The target was the DUF1841 family protein from Thermoanaerobacterales, or possibly one domain of it.

Target sequence: MSNKYLRKSLLQVINNQIRNNDPPCTKQTFERLVKTSYPQKRAKEMIAAVLIEEMFYIMKQNKPFDEESFCKKLNDLG

Starting nanobody, numbered sequentially along the chain: QVQLVESGGGLVQPGGSLRLSCAASGSDFVGVSTGWYRQAPGEQRESVASMDFLGKTKYADSVKGRFTISRDNAKNTVALQMNSLKPEDTAVYYCHARTLTYRRAEDYWGQGTQVTVSS

Predicted complex (target, then binder):
Amino acid sequence: MSNKYLRKSLLQVINNQIRNNDPPCTKQTFERLVKTSYPQKRAKEMIAAVLIEEMFYIMKQNKPFDEESFCKKLNDLG
Amino acid sequence: QVQLVESGGGLVQPGGSLRLSCAASGSDFVGVSTGWYRQAPGEQRESVASMDFLGKTKYADSVKGRFTISRDNAKNTVALQMNSLKPEDTAVYYCHARTLTYRRAEDYWGQGTQVTVSS
């Protein structure tokens, strides 16, 4: 993703998910990735890529955020 | 929490131009899409123009070629340039954003700004 404003916004959302432990899968995934050798910045970028996929579905399907789908994809990272 | 504030509405003669602006404020969200809707008295609210997070635009047929949506990501604003205005464009115009906060996708609406096209 080359849009620096989109990237900044995505990282803010991810930081808030981690800070609030909501959804819990984001913090769990972040900690797992860091523990298995990814730098913190890389771990957040990997999570951001999944969030972009979910944004695409929200846009195309005019549907609410699907936490279950998001969390399943996060569990597959690493 | 996201707040949307419109400006730029008013009274204009047929053939004239107006520029609406919508400022989004709040933190910890990413915009999935943003756009403009309008509602005339006795009518249903209709989509006028939209822009997605990739920058792709869509326009209602009735405004195509006359209206242009644009976004300034640095200022977190979206604008609607309305040219060649007609009496049938008279309506309350609403800014809309579909956002993704850390918890869920949500729709936000501005308070609306009146556009009146009249001799």

All structures were modelled, and whether a change strengthened binding, weakened it or left it alone was decided by computation rather than experiment.

## Round 1: CDR1 and CDR3

The first variant was Asp28Thr + Val30Ile + Arg98Asp + Tyr102Arg. In the starting binder, Asp28 hydrogen-bonded to the target's Asn16, and Val30 lay against its Ser9, Leu10, Val13 and Met55. Arg98 touched target Ile58 and bonded to the Lys63 backbone, while Tyr102 met target Asn16, Gln17, Asn20 and Asp22.

The combination was expected to hurt binding badly, and the starting design remained the incumbent, the best so far. No reliable pose emerged, so the loss could not be traced to any one change.

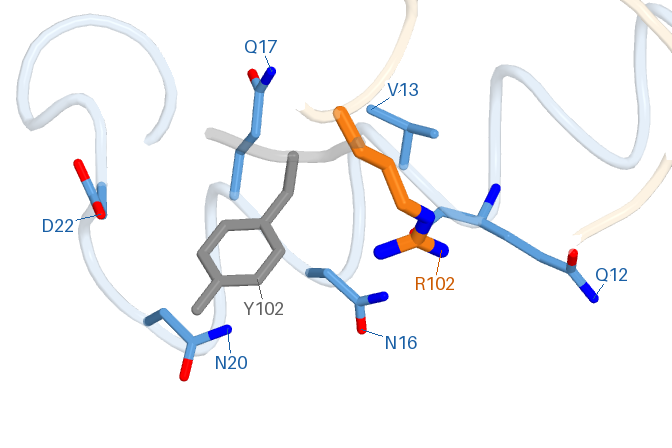
Tyr102Arg laid onto the earlier pose near target Asn16, Gln17, Asn20 and Asp22, with the old side chain gray, the new one orange and target residues blue. In every panel, a dashed line is a polar contact in that particular model; the text goes by what most predictions agree on, which may be fewer bonds.

## Round 2: All three loops

Val30Ile + Gly55Asp + Tyr102Gln + Ala105Ser revisited Val30, beside target Val13 and Met55, and Tyr102, on the polar patch around target Asn20. The binder's Gly55 had no lasting contact, and Ala105 rested on target Ile58 and Phe65.

This set was expected to help and became the incumbent. Ile30 reached additionally to target Leu51, while Asp55 stayed out of contact. Gln102 kept a backbone hydrogen bond to target Gln17 and added bonds to Asn20 and Asp22. Ser105 bonded to the target's Phe65 backbone, although Arg98 lost its bond to Lys63. Fuller packing and better-matched polar groups may both have contributed.

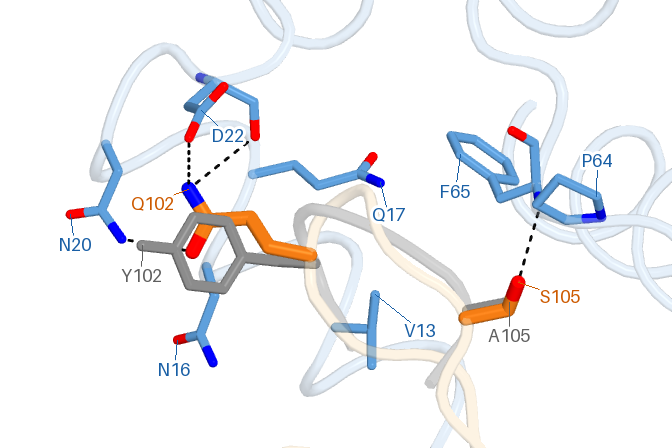
Tyr102Gln + Ala105Ser with target Gln17, Asn20, Asp22 and Phe65.

## Round 3: Positions 100 and 105

In Leu100Met + Ser105Asp, the outgoing leucine had sat against target Leu51, Met55 and Phe65. The serine had touched target Ile58 and bonded to the Phe65 backbone.

The pair was expected to hurt severely and was discarded. Without a trustworthy pose, the cause was uncertain: methionine may have fitted less snugly, or aspartate may have put a charge too near hydrophobic groups.

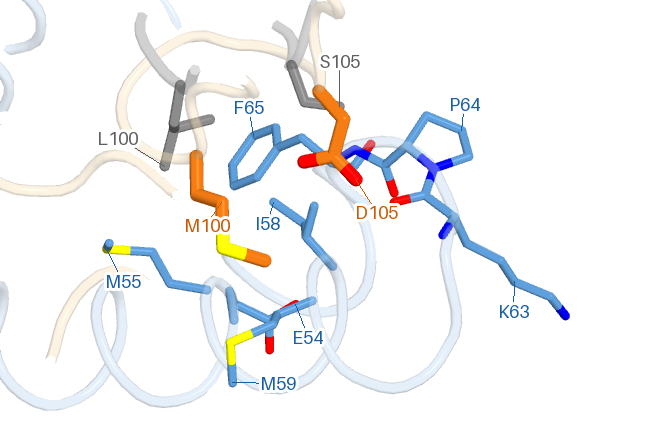
Leu100Met + Ser105Asp laid onto the earlier pose near target Met55, Ile58 and Phe65.

## Round 4: Positions 29, 102 and 104

Next came Phe29Val + Gln102Asp + Arg104Gln. Phe29 only grazed target Ser9 and Val13, as Arg104 did Phe65, whereas Gln102 bonded to target Gln17, Asn20 and Asp22.

These changes were expected to hurt greatly, leaving the incumbent in place. The complex could not be modelled with confidence. Repulsion between Asp102 and the target's Asp22 was one plausible, untested cause.

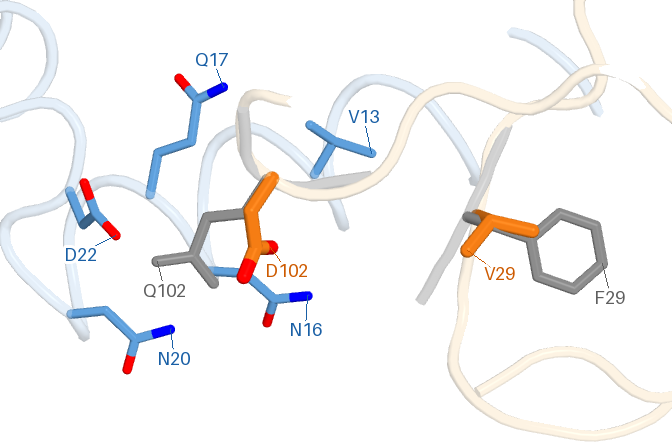
Gln102Asp + Phe29Val with target Val13, Gln17, Asn20 and Asp22.

## Round 5: Position 103

Arg103Ser replaced an arginine that formed salt bridges with target Asp22 and Glu67 and lay against Pro23 and Phe65.

The change was expected to help, and it was kept. Ser103 hydrogen-bonded to target Asp22 and still touched Phe65. Exposed salt bridges often contribute little once the costs of shedding water and immobilizing a long side chain are paid, which may explain why a short hydroxyl served better.

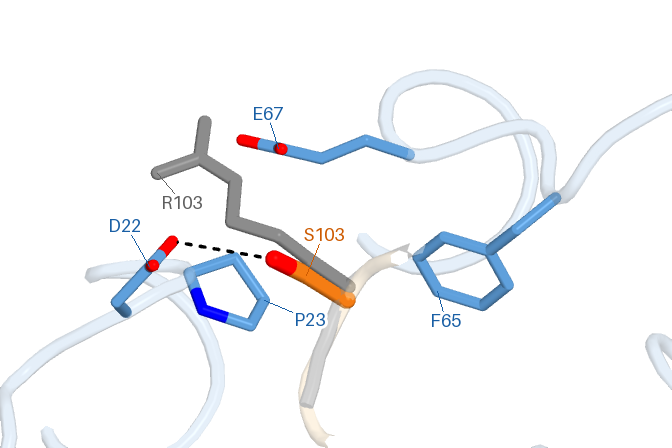
Arg103Ser with target Asp22, Pro23, Phe65 and Glu67.

## Round 6: Position 32

Val32Ile lengthened a side chain that, in the incumbent, rested on the target's Met59.

Expected to help, it was carried forward. Ile32 touched both Ile58 and Met59 of the target, while the binder's Arg98 gave up its contact with Ile58. The extra carbon probably covered this hydrophobic helix face more completely.

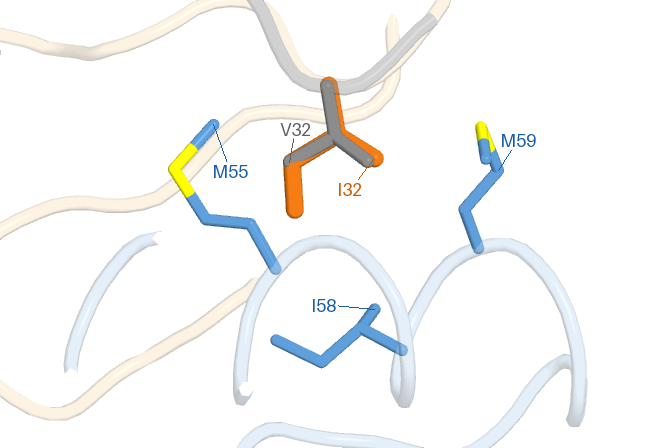
Val32Ile with target Met55, Ile58 and Met59.

## Round 7: Positions 29 and 53

Phe29Ile + Phe53Val exchanged aromatic rings for branched side chains. Phe29 merely brushed target Ser9, but Phe53 in CDR2 lay among target Leu6, Met55, Phe56 and Met59.

The variant was expected to hurt heavily and was dropped. It gave no dependable pose. Valine was probably too small to replace the ring at 53, though the change at 29 could also have mattered.

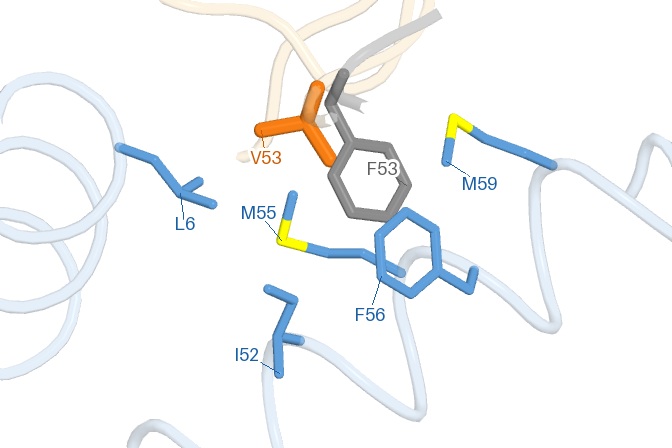
Phe53Val with target Leu6, Met55, Phe56 and Met59.

## Round 8: Position 105

Ser105Tyr put a large ring where serine had touched target Ile58 and hydrogen-bonded to the Phe65 backbone.

This single change was expected to hurt a great deal, so serine stayed. Tyr105 lay against target Ile58 and Pro64 but made no backbone bond, and the binder's Ser103 lost its bond to Asp22. The bulk apparently disturbed the seating of CDR3.

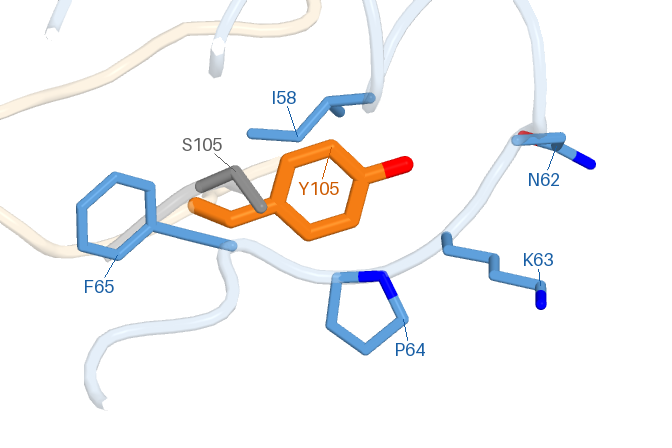
Ser105Tyr with target Ile58, Pro64 and Phe65.

## Round 9: Positions 33 and 98

Ser33Thr + Arg98Leu altered a serine with no persistent target contact and an arginine that by then hydrogen-bonded to target Asn62.

Together they were expected to help, giving a new incumbent. Thr33 settled against target Met59, and Leu98 lightly touched Ile58. Added nonpolar surface beside this helix may have outweighed the lost hydrogen bond, but neither change was tested alone.

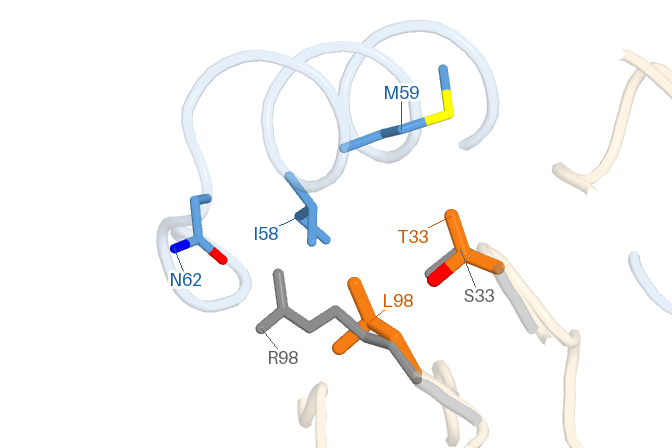
Arg98Leu + Ser33Thr with target Ile58, Met59 and Asn62.

## Round 10: Positions 28 and 54

Before Asp28Val + Leu54Ala, Asp28 touched target Gln12 and hydrogen-bonded to Asn16, and Leu54 leaned on target Phe56.

The pair was expected to make little difference and was not adopted. Val28 kept the contact with Gln12 without the hydrogen bond, and Ala54 no longer reached the target. Either the lost contacts mattered little, or a gain at one position offset a loss at the other.

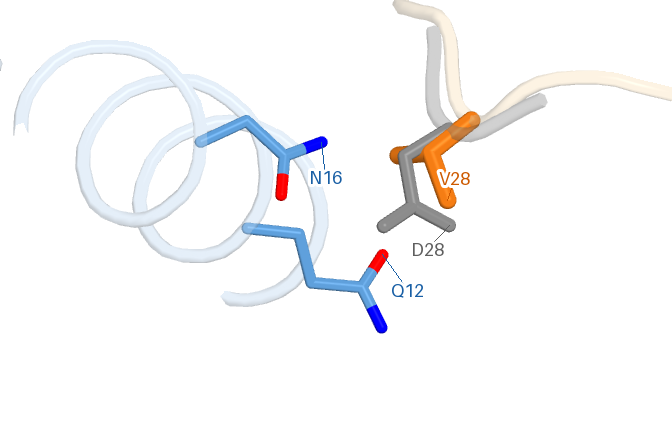
Asp28Val with target Gln12 and Asn16.

## Round 11: Positions 29, 33, 98 and 101

This round tested Phe29Met + Thr33Ile + Leu98Ala + Thr101Ser. Thr33 rested on target Met59. The others made only glancing contacts with the target: Phe29 with Ser9 and Val13, Leu98 with Ile58, and Thr101 with Val13.

The set was expected to hurt markedly, and the incumbent stood. Ile33 still met Met59, but the other new residues lost touch with the target. The pose shifted, separating the binder's Asp28, Leu54 and Ser105 from target Gln12, Phe56 and Ile58, respectively. Some of the lightly contacting residues may have been supporting the loops.

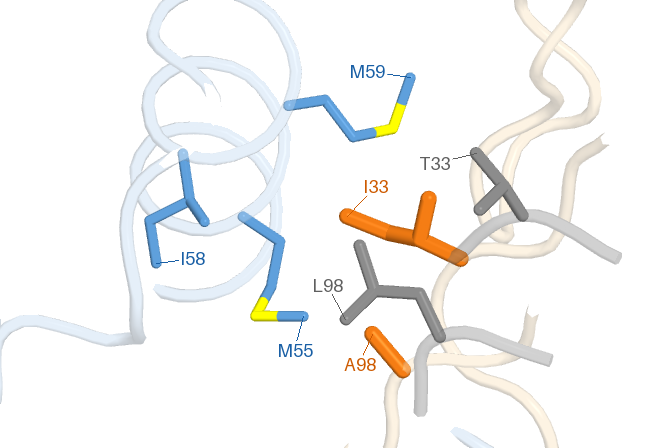
Thr33Ile + Leu98Ala with target Met55, Ile58 and Met59.

## Round 12: Positions 28, 31 and 101

Asp28Val + Gly31Ile + Thr101Gln again removed the aspartate that met target Gln12 and Asn16. Gly31 had no stable contact, and Thr101 skimmed target Val13.

This combination was expected to help and replaced the incumbent. Val28 lay against target Gln12 and Val13, neither Ile31 nor Gln101 made lasting contact, and Ser103 lost touch with target Phe65. The new hydrophobic contact may have contributed, but Val28 had also been part of a neutral variant, so the contacts did not fully explain the gain.

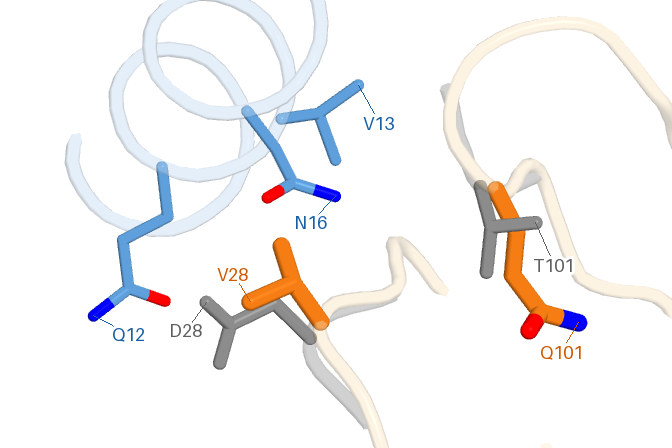
Asp28Val + Thr101Gln with target Gln12, Val13 and Asn16.

## Round 13: Position 30

Ile30Tyr replaced the side chain nestled among target Ser9, Leu10, Val13 and Met55.

Tyrosine was expected to hurt substantially and was rejected. It reached target Leu6 but left Val13. Elsewhere, the binder's Ala74 parted from target Tyr5, and Gln102 lost its packing against Gln17 and its bond to Asp22. New contacts by Gln102 and Ser103 did not compensate. The ring was probably too large for the site, displacing distant parts of the binder.

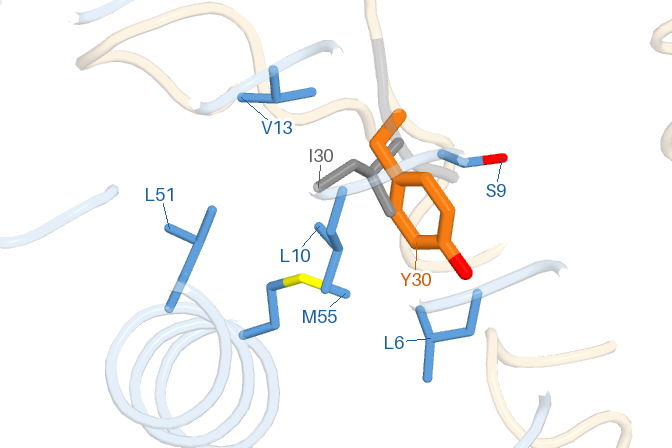
Ile30Tyr with target Leu6, Ser9, Leu10, Val13 and Met55.

## Round 14: Positions 29, 53, 100 and 103

Phe29Gln + Phe53Ser + Leu100Lys + Ser103His spanned all three loops. Phe29 brushed target Ser9 and Val13, Phe53 covered target Met55, Phe56 and Met59, Leu100 met target Leu51, Met55 and Phe65, and Ser103 bonded to target Asp22.

The variant was expected to hurt severely and went no further. No credible pose was found. Polar or charged groups at 53 and 100 would plausibly have suited their hydrophobic surroundings poorly.

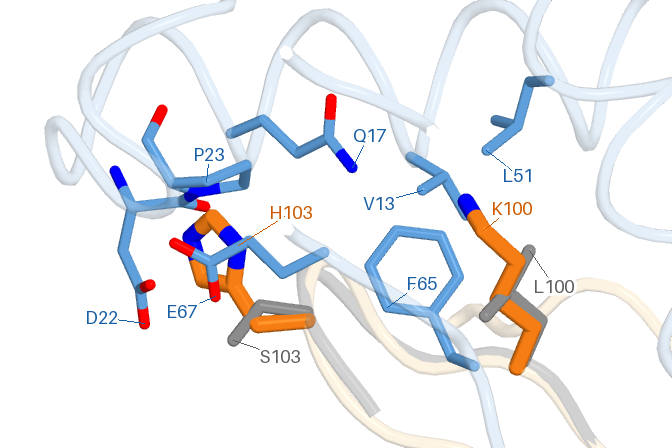
Leu100Lys + Ser103His laid onto the earlier pose near target Asp22, Leu51 and Phe65.

## Round 15: Position 102

Gln102Tyr restored the starting residue in place of the glutamine that bonded to target Gln17, Asn20 and Asp22.

The reversion was expected to hurt, and glutamine was retained. Tyr102 kept bonds to Gln17 and Asn20 and touched Asn16, but lost Asp22, while the binder's Ser103 shifted its packing from Asp22 to Pro23 and Phe65. Glutamine's flexible amide, both donor and acceptor, seemed the better match for this polar patch.

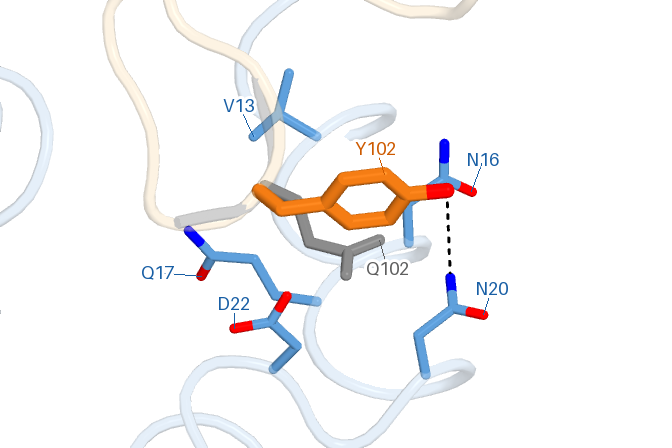
Gln102Tyr with target Asn16, Gln17, Asn20 and Asp22.

## Round 16: Position 53

Phe53Ala removed the ring that lay against target Met55, Phe56 and Met59.

On its own, this change was expected to hurt, so the incumbent was unchanged. Ala53 reached only Met55. The binder's Ile30 and Leu100 also lost target Met55, and Thr33 lost Met59, suggesting that the ring helped seat the other loops.

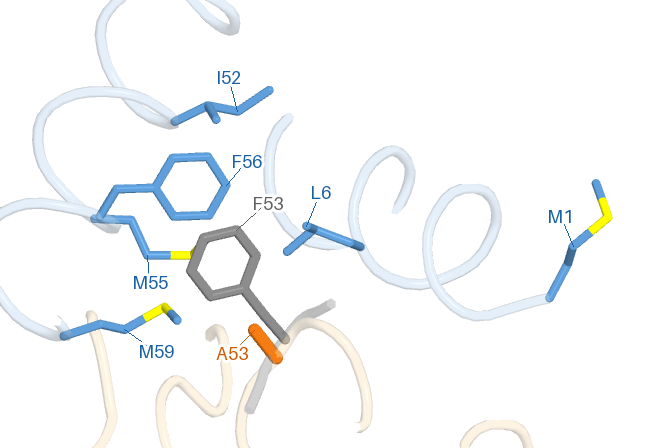
Phe53Ala with target Met55, Phe56 and Met59.

## Round 17: Positions 29, 54, 103 and 104

In Phe29Gln + Leu54Asp + Ser103Leu + Arg104Met, Leu54 had touched target Phe56 and Ser103 had bonded to target Asp22. Phe29 had only grazed target Ser9 and Val13, and Arg104 target Phe65.

These changes were expected to hurt greatly and were set aside. No pose was reliable enough to interpret, although a charge beside Phe56 and a leucine beside Asp22 were both plausible mismatches.

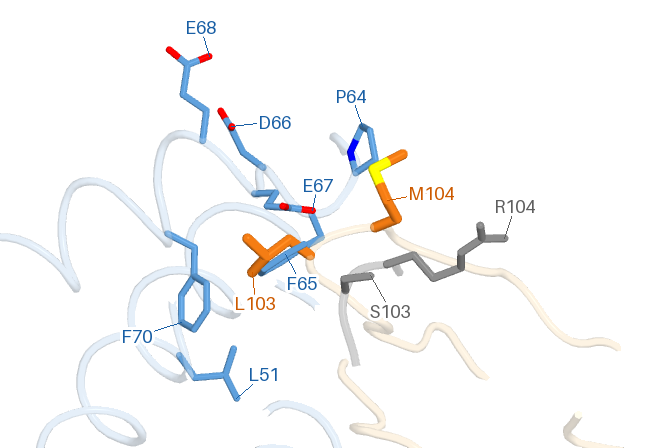
Ser103Leu + Arg104Met laid onto the earlier pose near target Pro64, Phe65 and Glu67.

## Round 18: Position 104

Arg104Ser shortened a side chain that made only slight contact with target Phe65.

It was expected to leave binding essentially unchanged, and the incumbent kept its arginine. Ser104 brushed Phe65 in the same way, so neither length nor charge appeared important here.

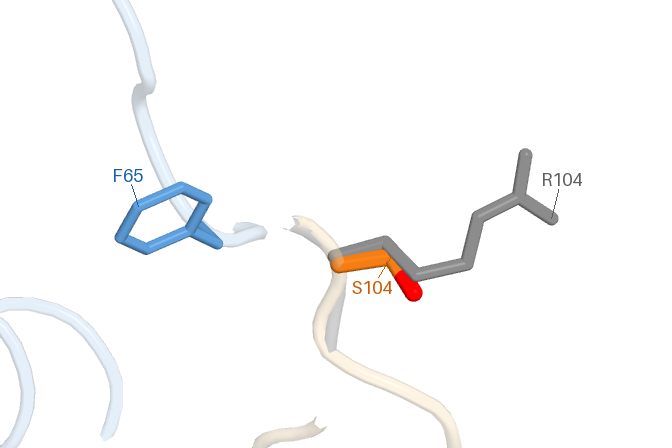
Arg104Ser with target Phe65.

## What the predictions favored

The best design was the one from round 12, which had a confidently modelled interface and was expected to bind far better than the start. It carried Asp28Val + Val30Ile + Gly31Ile + Val32Ile + Ser33Thr + Gly55Asp + Arg98Leu + Thr101Gln + Tyr102Gln + Arg103Ser + Ala105Ser.

Final sequence: QVQLVESGGGLVQPGGSLRLSCAASGSVFIIITTGWYRQAPGEQRESVASMDFLDKTKYADSVKGRFTISRDNAKNTVALQMNSLKPEDTAVYYCHALTLQQSRSEDYWGQGTQVTVSS

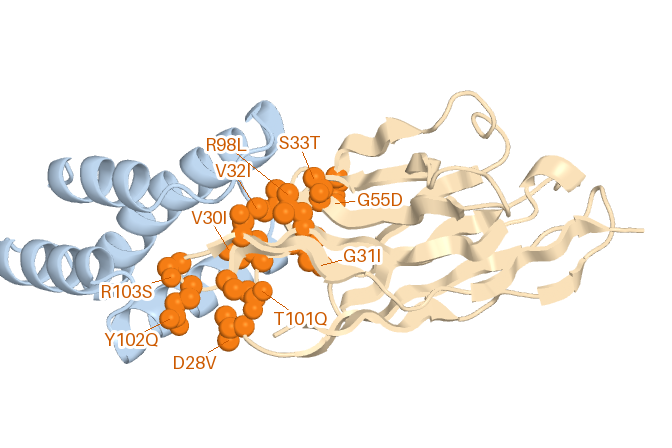
The final complex, with the target pale blue, the binder pale orange and side chains differing from the start as orange spheres.

The predictions favored close hydrophobic packing against the target's helices, especially around Val13, Met55, Phe56, Ile58 and Met59. On the binder, this meant isoleucine at 30 and 32 and an aromatic ring at 53. Leu100 also sat in this region, though it was never varied alone, and Val28 and Thr33 extended the contact.

Along the target's polar edge and loops, the predictions favored neutral hydrogen-bonding residues: Gln102 for Gln17, Asn20 and Asp22, Ser103 for Asp22, and Ser105 for the Phe65 backbone. Salt bridges from 103 proved dispensable in the models, and 104 tolerated serine.

They disfavored tyrosine at 30, 102 or 105 and a small residue at 53. Variants that placed a charge at 100, 102 or 105, or replaced the lightly contacting Phe29, also fared poorly, but always alongside other changes, so the case for avoiding those substitutions was less certain.